The target was the tail terminator protein, with this sequence: MSIVVPADVELFLTKYLRQTLLMNNLTVQVSNKEPGNLRLPLQRPLVVVRDDGGGQQSRLTFAHRVGVNVLAGSKRSDYDANRLARIVYGILTDDDIVEADASPIVAFYREGCVPPTPVLESLDVARRYMTVEYLTVGEF

The starting minibinder was: SKAAKALDAFGKSIHRTIKKFYRSLRFKLHYGSGESVASLLRKRDEFEDKLLAAMRLYQKLKRAL

A model of the two together, with the target as the first chain:
Amino acid sequence: MSIVVPADVELFLTKYLRQTLLMNNLTVQVSNKEPGNLRLPLQRPLVVVRDDGGGQQSRLTFAHRVGVNVLAGSKRSDYDANRLARIVYGILTDDDIVEADASPIVAFYREGCVPPTPVLESLDVARRYMTVEYLTVGEF
Amino acid sequence: SKAAKALDAFGKSIHRTIKKFYRSLRFKLHYGSGESVASLLRKRDEFEDKLLAAMRLYQKLKRAL
């Protein structure tokens, strides 16, 4: 009997974003962990991906709500953070992600996808937050 | 070898079938299709039974190589 293991969505998304941003000539740090002490000003923009989980939908399928933070520039100079966040949202909601090699993603929950908005940040860096929600198939 | 290539093609076919099925099911559940939700979910469960059987066969063949 085969077991079904939930997909590692953070690993897939960090790899996919890193590759896709590089193909678009954007050198960006992509991680599933935000450093505890940011060294400002950031030498490169930072994208942080967090799988906030969701319900199992069937024997093989799972919902995943994913939070994404984009950090770049400064509070006074937020153009880069805004632009990068919009690009990241476009990448994460484009149908190509479903067709990508080894992708566990099979569909979007568009009602759970929220484009990037500014969020409060105590440090001198611009921060944007977005949410995307996926239907995934487990590993088996 | 030919056997290894055929097995790889079988695994890729399973993956493509998964993507096609769930995309279609999600669309039908979201936009409606003339089928009841209960009927669509029954079809999902039947598909998943077949998919698990296909994966069991794939793993058996892979071990035989």

Every structure and effect on binding described here is a computed estimate, presumably reasonable but never measured.

The first variant, Lys19→Arg + Glu48→Met, altered both binder helices. Lys19, in helix 1, had hydrogen-bonded to the backbone of target Val98, Ser103 and Ile105 and touched Val106. Binder Glu48, in helix 2, had hydrogen-bonded to target Ser58 and the Arg59 backbone while resting on Leu60. The pair scored below the start, which remained the working design. The variant could not be placed reliably on the target. Disrupted hydrogen bonds were a plausible cause, but neither replacement could be blamed individually.

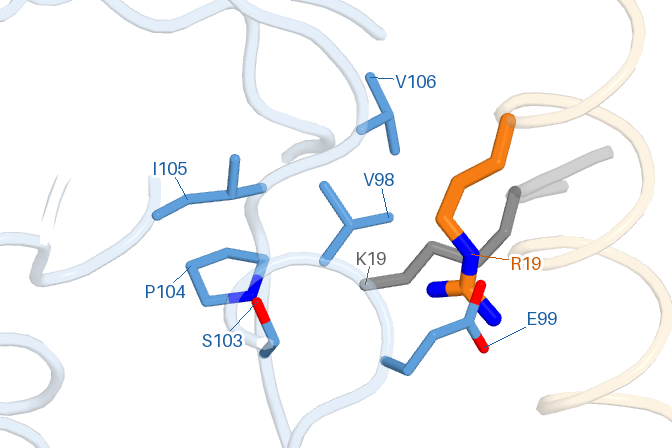
Lys19→Arg near target Val98, Ser103, Ile105 and Val106, with the old side chain gray, the new one orange and target residues blue. In every panel, a dashed line is a polar contact in that particular model; the discussion ignores those that don't recur across predictions.

Met55→Phe changed a helix 2 residue that lay against target Phe140. Predicted binding was about the same, so methionine stayed. Phenylalanine touched that same target residue, suggesting that an aromatic ring offered little beyond what the flexible methionine supplied.

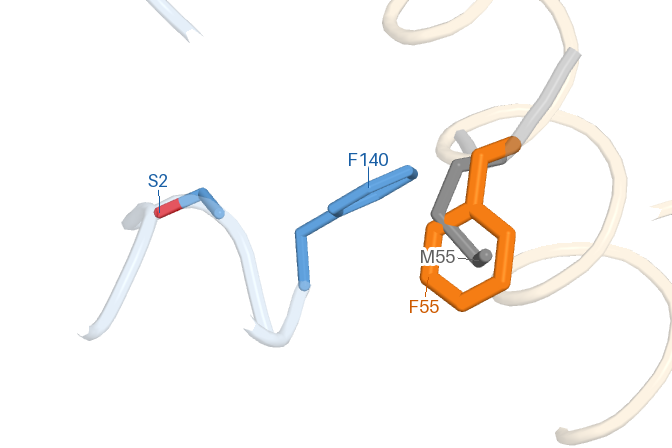
Met55→Phe beside target Ser2 and Phe140.

Arg44→Ser shortened a helix 2 side chain that had hydrogen-bonded to the backbone of target Gln57 and leaned on Ser58. The replacement was predicted to weaken binding and was dropped. No dependable model of the complex emerged, though serine was probably too short to reach the arginine's partners.

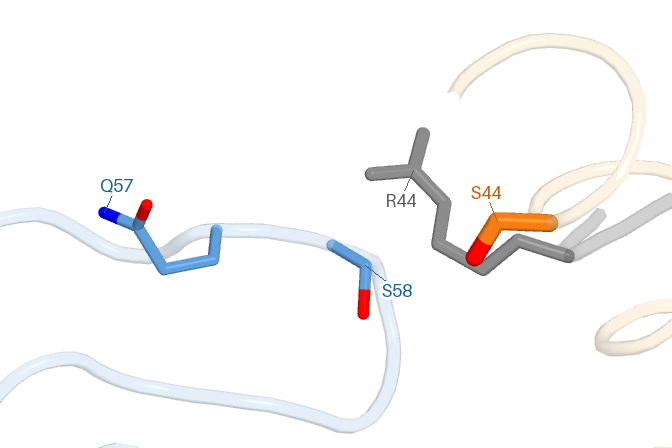
Arg44→Ser with target Gln57 and Ser58.

Leu52→Pro removed a helix 2 leucine that touched target Leu60 and Phe140. It scored level with the working design and was not adopted. Proline made no lasting contact, but binder Ile14 now reached target Phe140 and binder Ile18 reached target Leu60. That compensation may explain the tolerance for a residue that usually strains helices.

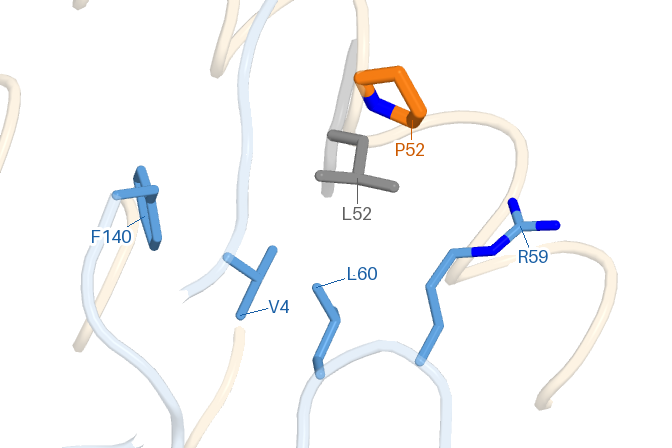
Leu52→Pro near target Val4, Arg59, Leu60 and Phe140.

Met55→Ile put a branched side chain where methionine had met target Phe140. This variant was predicted to bind far more tightly and became the working design. Isoleucine touched target Val4 as well as Phe140. Binder Ile14 and His15 also settled against target Phe140, with the histidine reaching target Val137 too, although the salt bridge from binder Arg23 to target Glu99 was lost. The compact branch probably fitted this hydrophobic patch well enough to let both helices close around it.

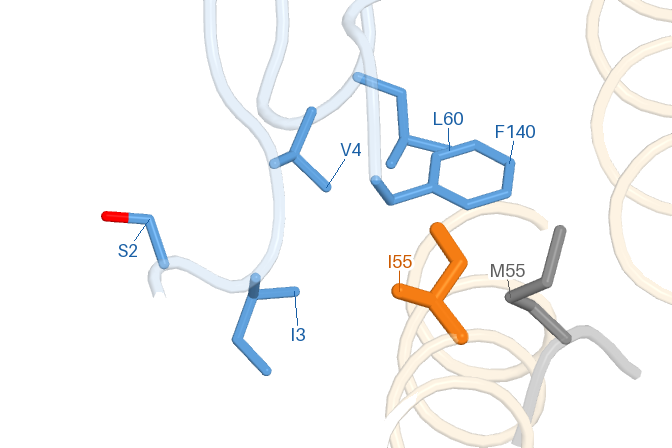
Met55→Ile among target Val4, Leu60 and Phe140.

Ile18→Val + Glu48→Trp came next. In the working design, Ile18 of helix 1 touched target Leu60, Val137 and Phe140, while binder Glu48 held target Ser58, Arg59 and Leu60 through hydrogen bonds and a salt bridge to the arginine. The combination was far inferior by the score and was discarded. Its position on the target was uncertain. Valine offers less hydrophobic surface and tryptophan cannot mimic a carboxylate, so either could have contributed.

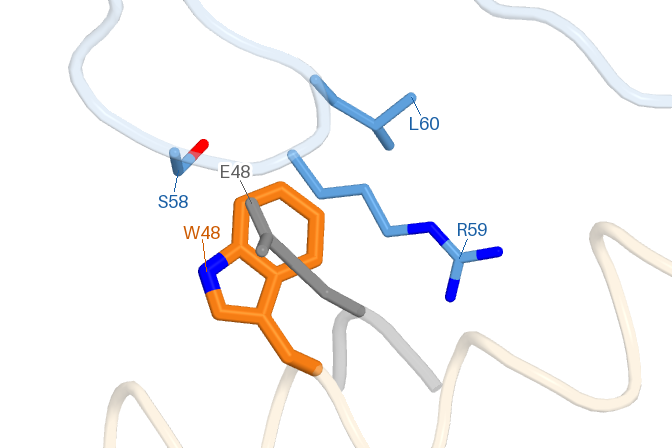
Glu48→Trp beside target Ser58, Arg59 and Leu60.

Ile55→Tyr + Tyr58→Phe exchanged two helix 2 residues that both rested on target Phe140. Together they were predicted to weaken binding greatly, and neither was kept. Binder Tyr55 touched target Phe140 and hydrogen-bonded to its backbone but missed Val4, while binder Phe58 had no persistent partner. This variant alone could not apportion the loss.

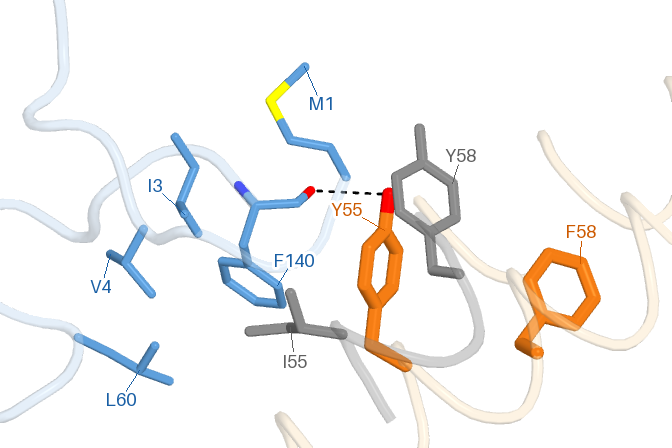
Ile55→Tyr + Tyr58→Phe near target Val4, Leu60 and Phe140.

Ile55→Tyr was then made alone, replacing the side chain that spanned target Val4 and Phe140. It too scored far below the working design, so the replacement at binder position 58 was not needed for a large loss. Tyrosine again gained the backbone hydrogen bond and gave up target Val4, and binder Ile14 and His15 lost their hold on target Phe140. The extra bond apparently could not repay the disturbed packing.

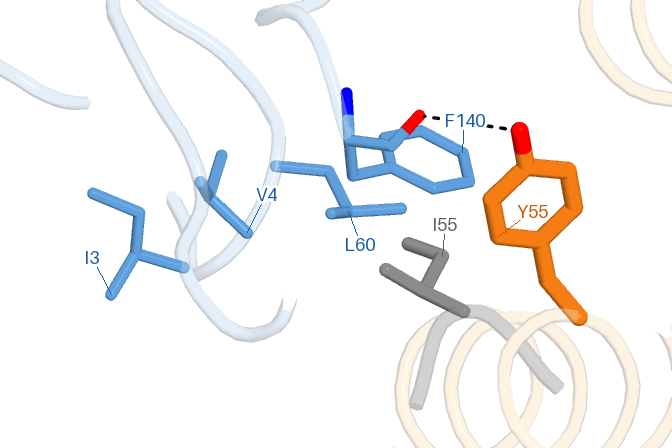
Ile55→Tyr with target Ile3, Val4, Leu60 and Phe140.

Ile55→Trp placed a still larger ring at the contact with target Val4 and Phe140. Predicted binding was much weaker, and isoleucine stayed. Tryptophan kept only Phe140 of those two partners, while binder His15 lost target Val137 and Phe140 and binder Ile18 lost target Leu60. With all three aromatic residues falling short of isoleucine, shape seemed to matter more here than hydrophobic bulk.

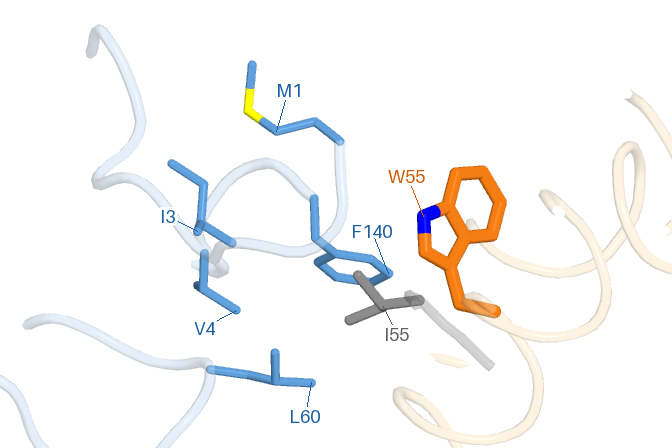
Ile55→Trp near target Met1, Val4, Leu60 and Phe140.

Asp45→Tyr + Asp49→Trp replaced two helix 2 acids facing target Arg59, the first linked to it by a backbone hydrogen bond and the second by a salt bridge. The pair was predicted to be very harmful and was set aside. The tyrosine lay against the arginine, the tryptophan only grazed it, and binder Glu48 lost its own salt bridge. This positively charged site probably preferred acidic neighbors to aromatic ones, though the two replacements were not separated.

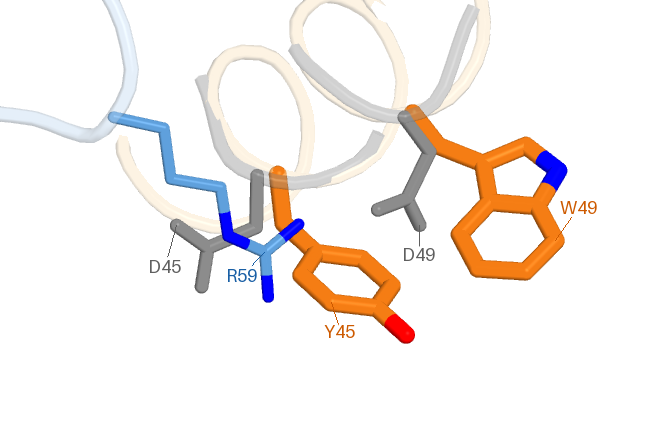
Asp45→Tyr + Asp49→Trp around target Arg59.

Glu48→Leu changed only the glutamate that bonded to target Ser58, Arg59 and Leu60. The variant scored far below the working design and was rejected. Leucine merely brushed target Gln57, Ser58 and Leu60, and the binder shifted, its Ile18 leaving target Leu60 and Phe140. Leucine's side chain can form neither hydrogen bonds nor salt bridges, which suggested that these interactions helped position the whole binder. Both earlier variants lacking Glu48 fitted that reading.

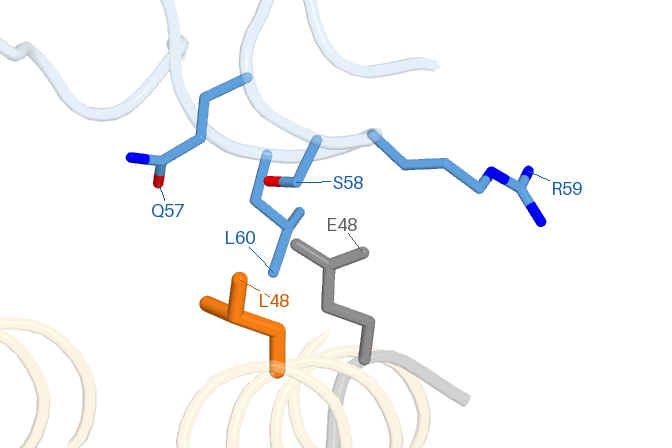
Glu48→Leu alongside target Gln57, Ser58, Arg59 and Leu60.

Tyr22→His altered a helix 1 residue that hydrogen-bonded to target Ser58 and touched Thr61. It was predicted to strengthen binding and joined Ile55 in the working design. Histidine kept the Thr61 contact without the hydrogen bond, and binder Arg44 now lay against target Ser58. The smaller ring may have eased crowding, but other contacts were lost too, leaving the gain without a clear explanation.

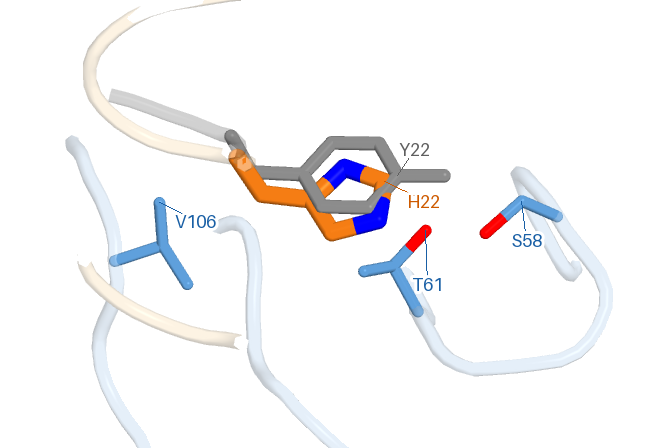
Tyr22→His near target Ser58, Thr61 and Val106.

Ala4→Lys added a charge early in helix 1, where alanine had no regular contact with the target. The replacement was predicted to be harmless but brought no benefit, and it was left out. Lysine found no partner either, presumably because it sat too far from the interface.

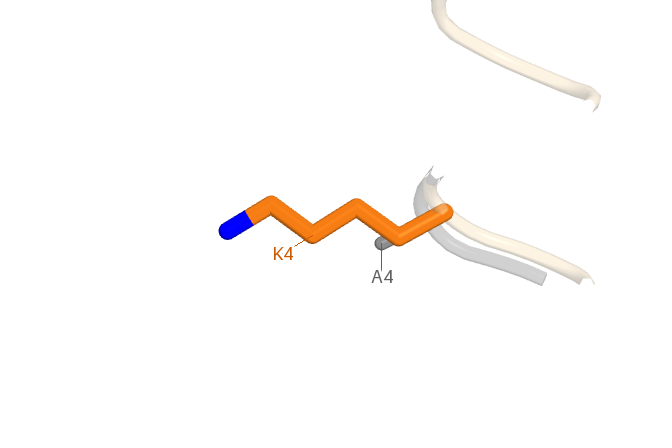
Ala4→Lys, with no target residue close enough to be drawn.

Arg26→Phe + Arg56→Asp involved one arginine on each helix. The first had hydrogen-bonded to the backbone of target Phe108 and touched Tyr109, and the second had rested on target Met1. Superior by the score, this variant became the working design. Binder Phe26 covered target Ala107, Tyr109 and Leu135, while binder Asp56 kept contact with target Met1 and hydrogen-bonded to its backbone. Binder Arg23 also gained a salt bridge to target Asp95. The hydrophobic packing and the new polar bonds could each have helped, so neither replacement earned sole credit.

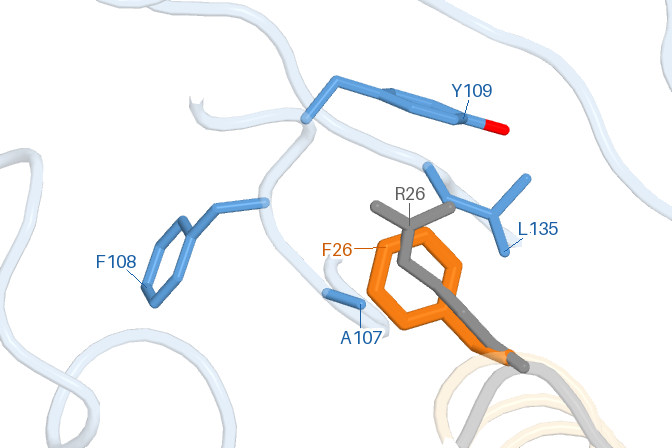
Arg26→Phe beside target Ala107, Phe108, Tyr109 and Leu135.

Phe26→Ile exchanged the ring lying on target Ala107, Tyr109 and Leu135 for a smaller, branched group. This variant was predicted to bind more weakly, so phenylalanine was retained. Isoleucine still met Ala107 and Leu135 but no longer reached Tyr109. Unlike binder position 55, this site appeared to reward the length and flat face of an aromatic ring.

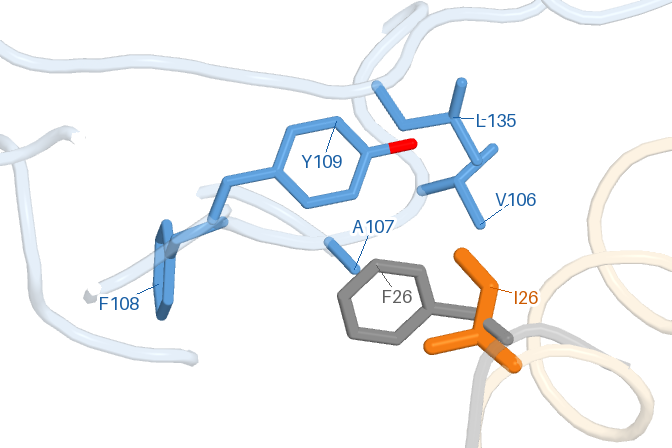
Phe26→Ile with target Ala107, Tyr109 and Leu135.

Lys19→Ser removed the long side chain that bonded to the backbone of target Val98, Ser103 and Ile105 and lay along Val106 and Val137. Predicted binding hardly changed, and the working design kept lysine. Serine only skimmed the two valines, so the contacts did not account for the tolerance. Perhaps the lysine's hydrogen bonds did little more than repay the cost of stripping water from its charge.

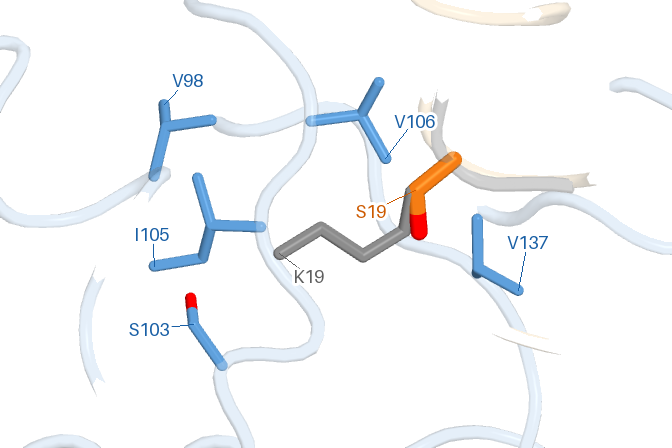
Lys19→Ser near target Val98, Ser103, Ile105, Val106 and Val137.

His15→Met changed a helix 1 residue nestled against target Val137 and Phe140. It scored about the same as the working design and was not carried forward. Methionine touched the same two residues, suggesting that covering this surface mattered more than histidine's polar chemistry.

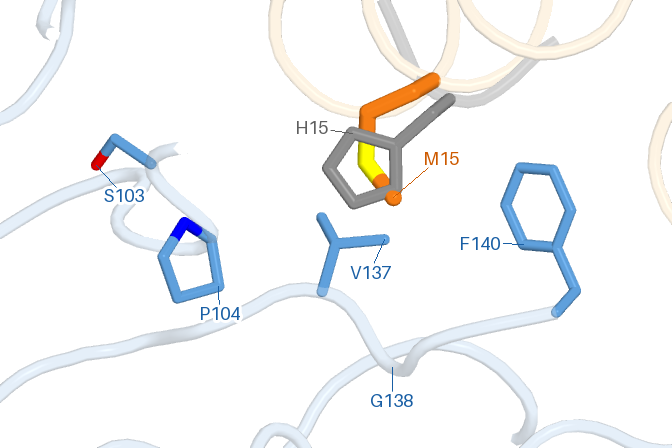
His15→Met beside target Val137, Gly138 and Phe140.

The best design overall carried Tyr22→His + Arg26→Phe + Met55→Ile + Arg56→Asp. It scored far above the start, and its interface was predicted with confidence. Its sequence was: SKAAKALDAFGKSIHRTIKKFHRSLFFKLHYGSGESVASLLRKRDEFEDKLLAAIDLYQKLKRAL

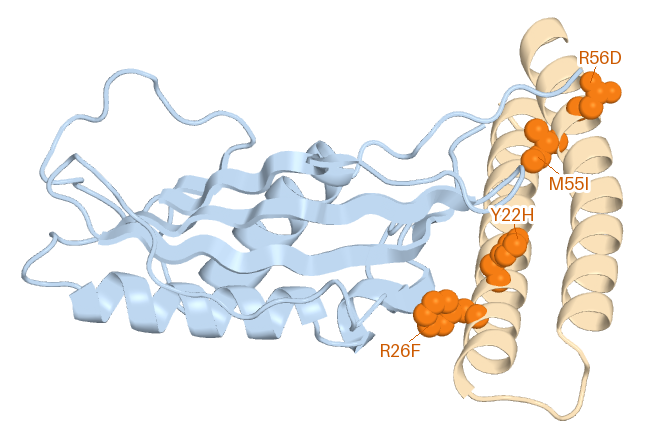
The whole final complex, with the target pale blue, the binder pale orange and the side chains that differ from the start as orange spheres.

The predictions favored a binder that enclosed the target's hydrophobic Val4, Leu60, Val137 and Phe140, using a compact, branched isoleucine at binder position 55 supported by Ile14, His15 and Ile18. At the target loop holding Ser58 and Arg59, they favored charged partners on the binder: glutamate at 48, a long arginine at 44, and the aspartates at 45 and 49 taken as a pair. They also preferred histidine to tyrosine at binder position 22, beside target Thr61, and phenylalanine to isoleucine at 26, over target Ala107, Tyr109 and Leu135. Binder Asp56 arrived with that phenylalanine, so its own value remained unknown.

Binder positions 4, 15, 19 and 52 tolerated the single replacements tried, even where visible contacts disappeared. The changes to avoid, according to the predictions, were aromatic bulk at 55, a short side chain at 44, and hydrophobic residues in place of the acids facing target Arg59.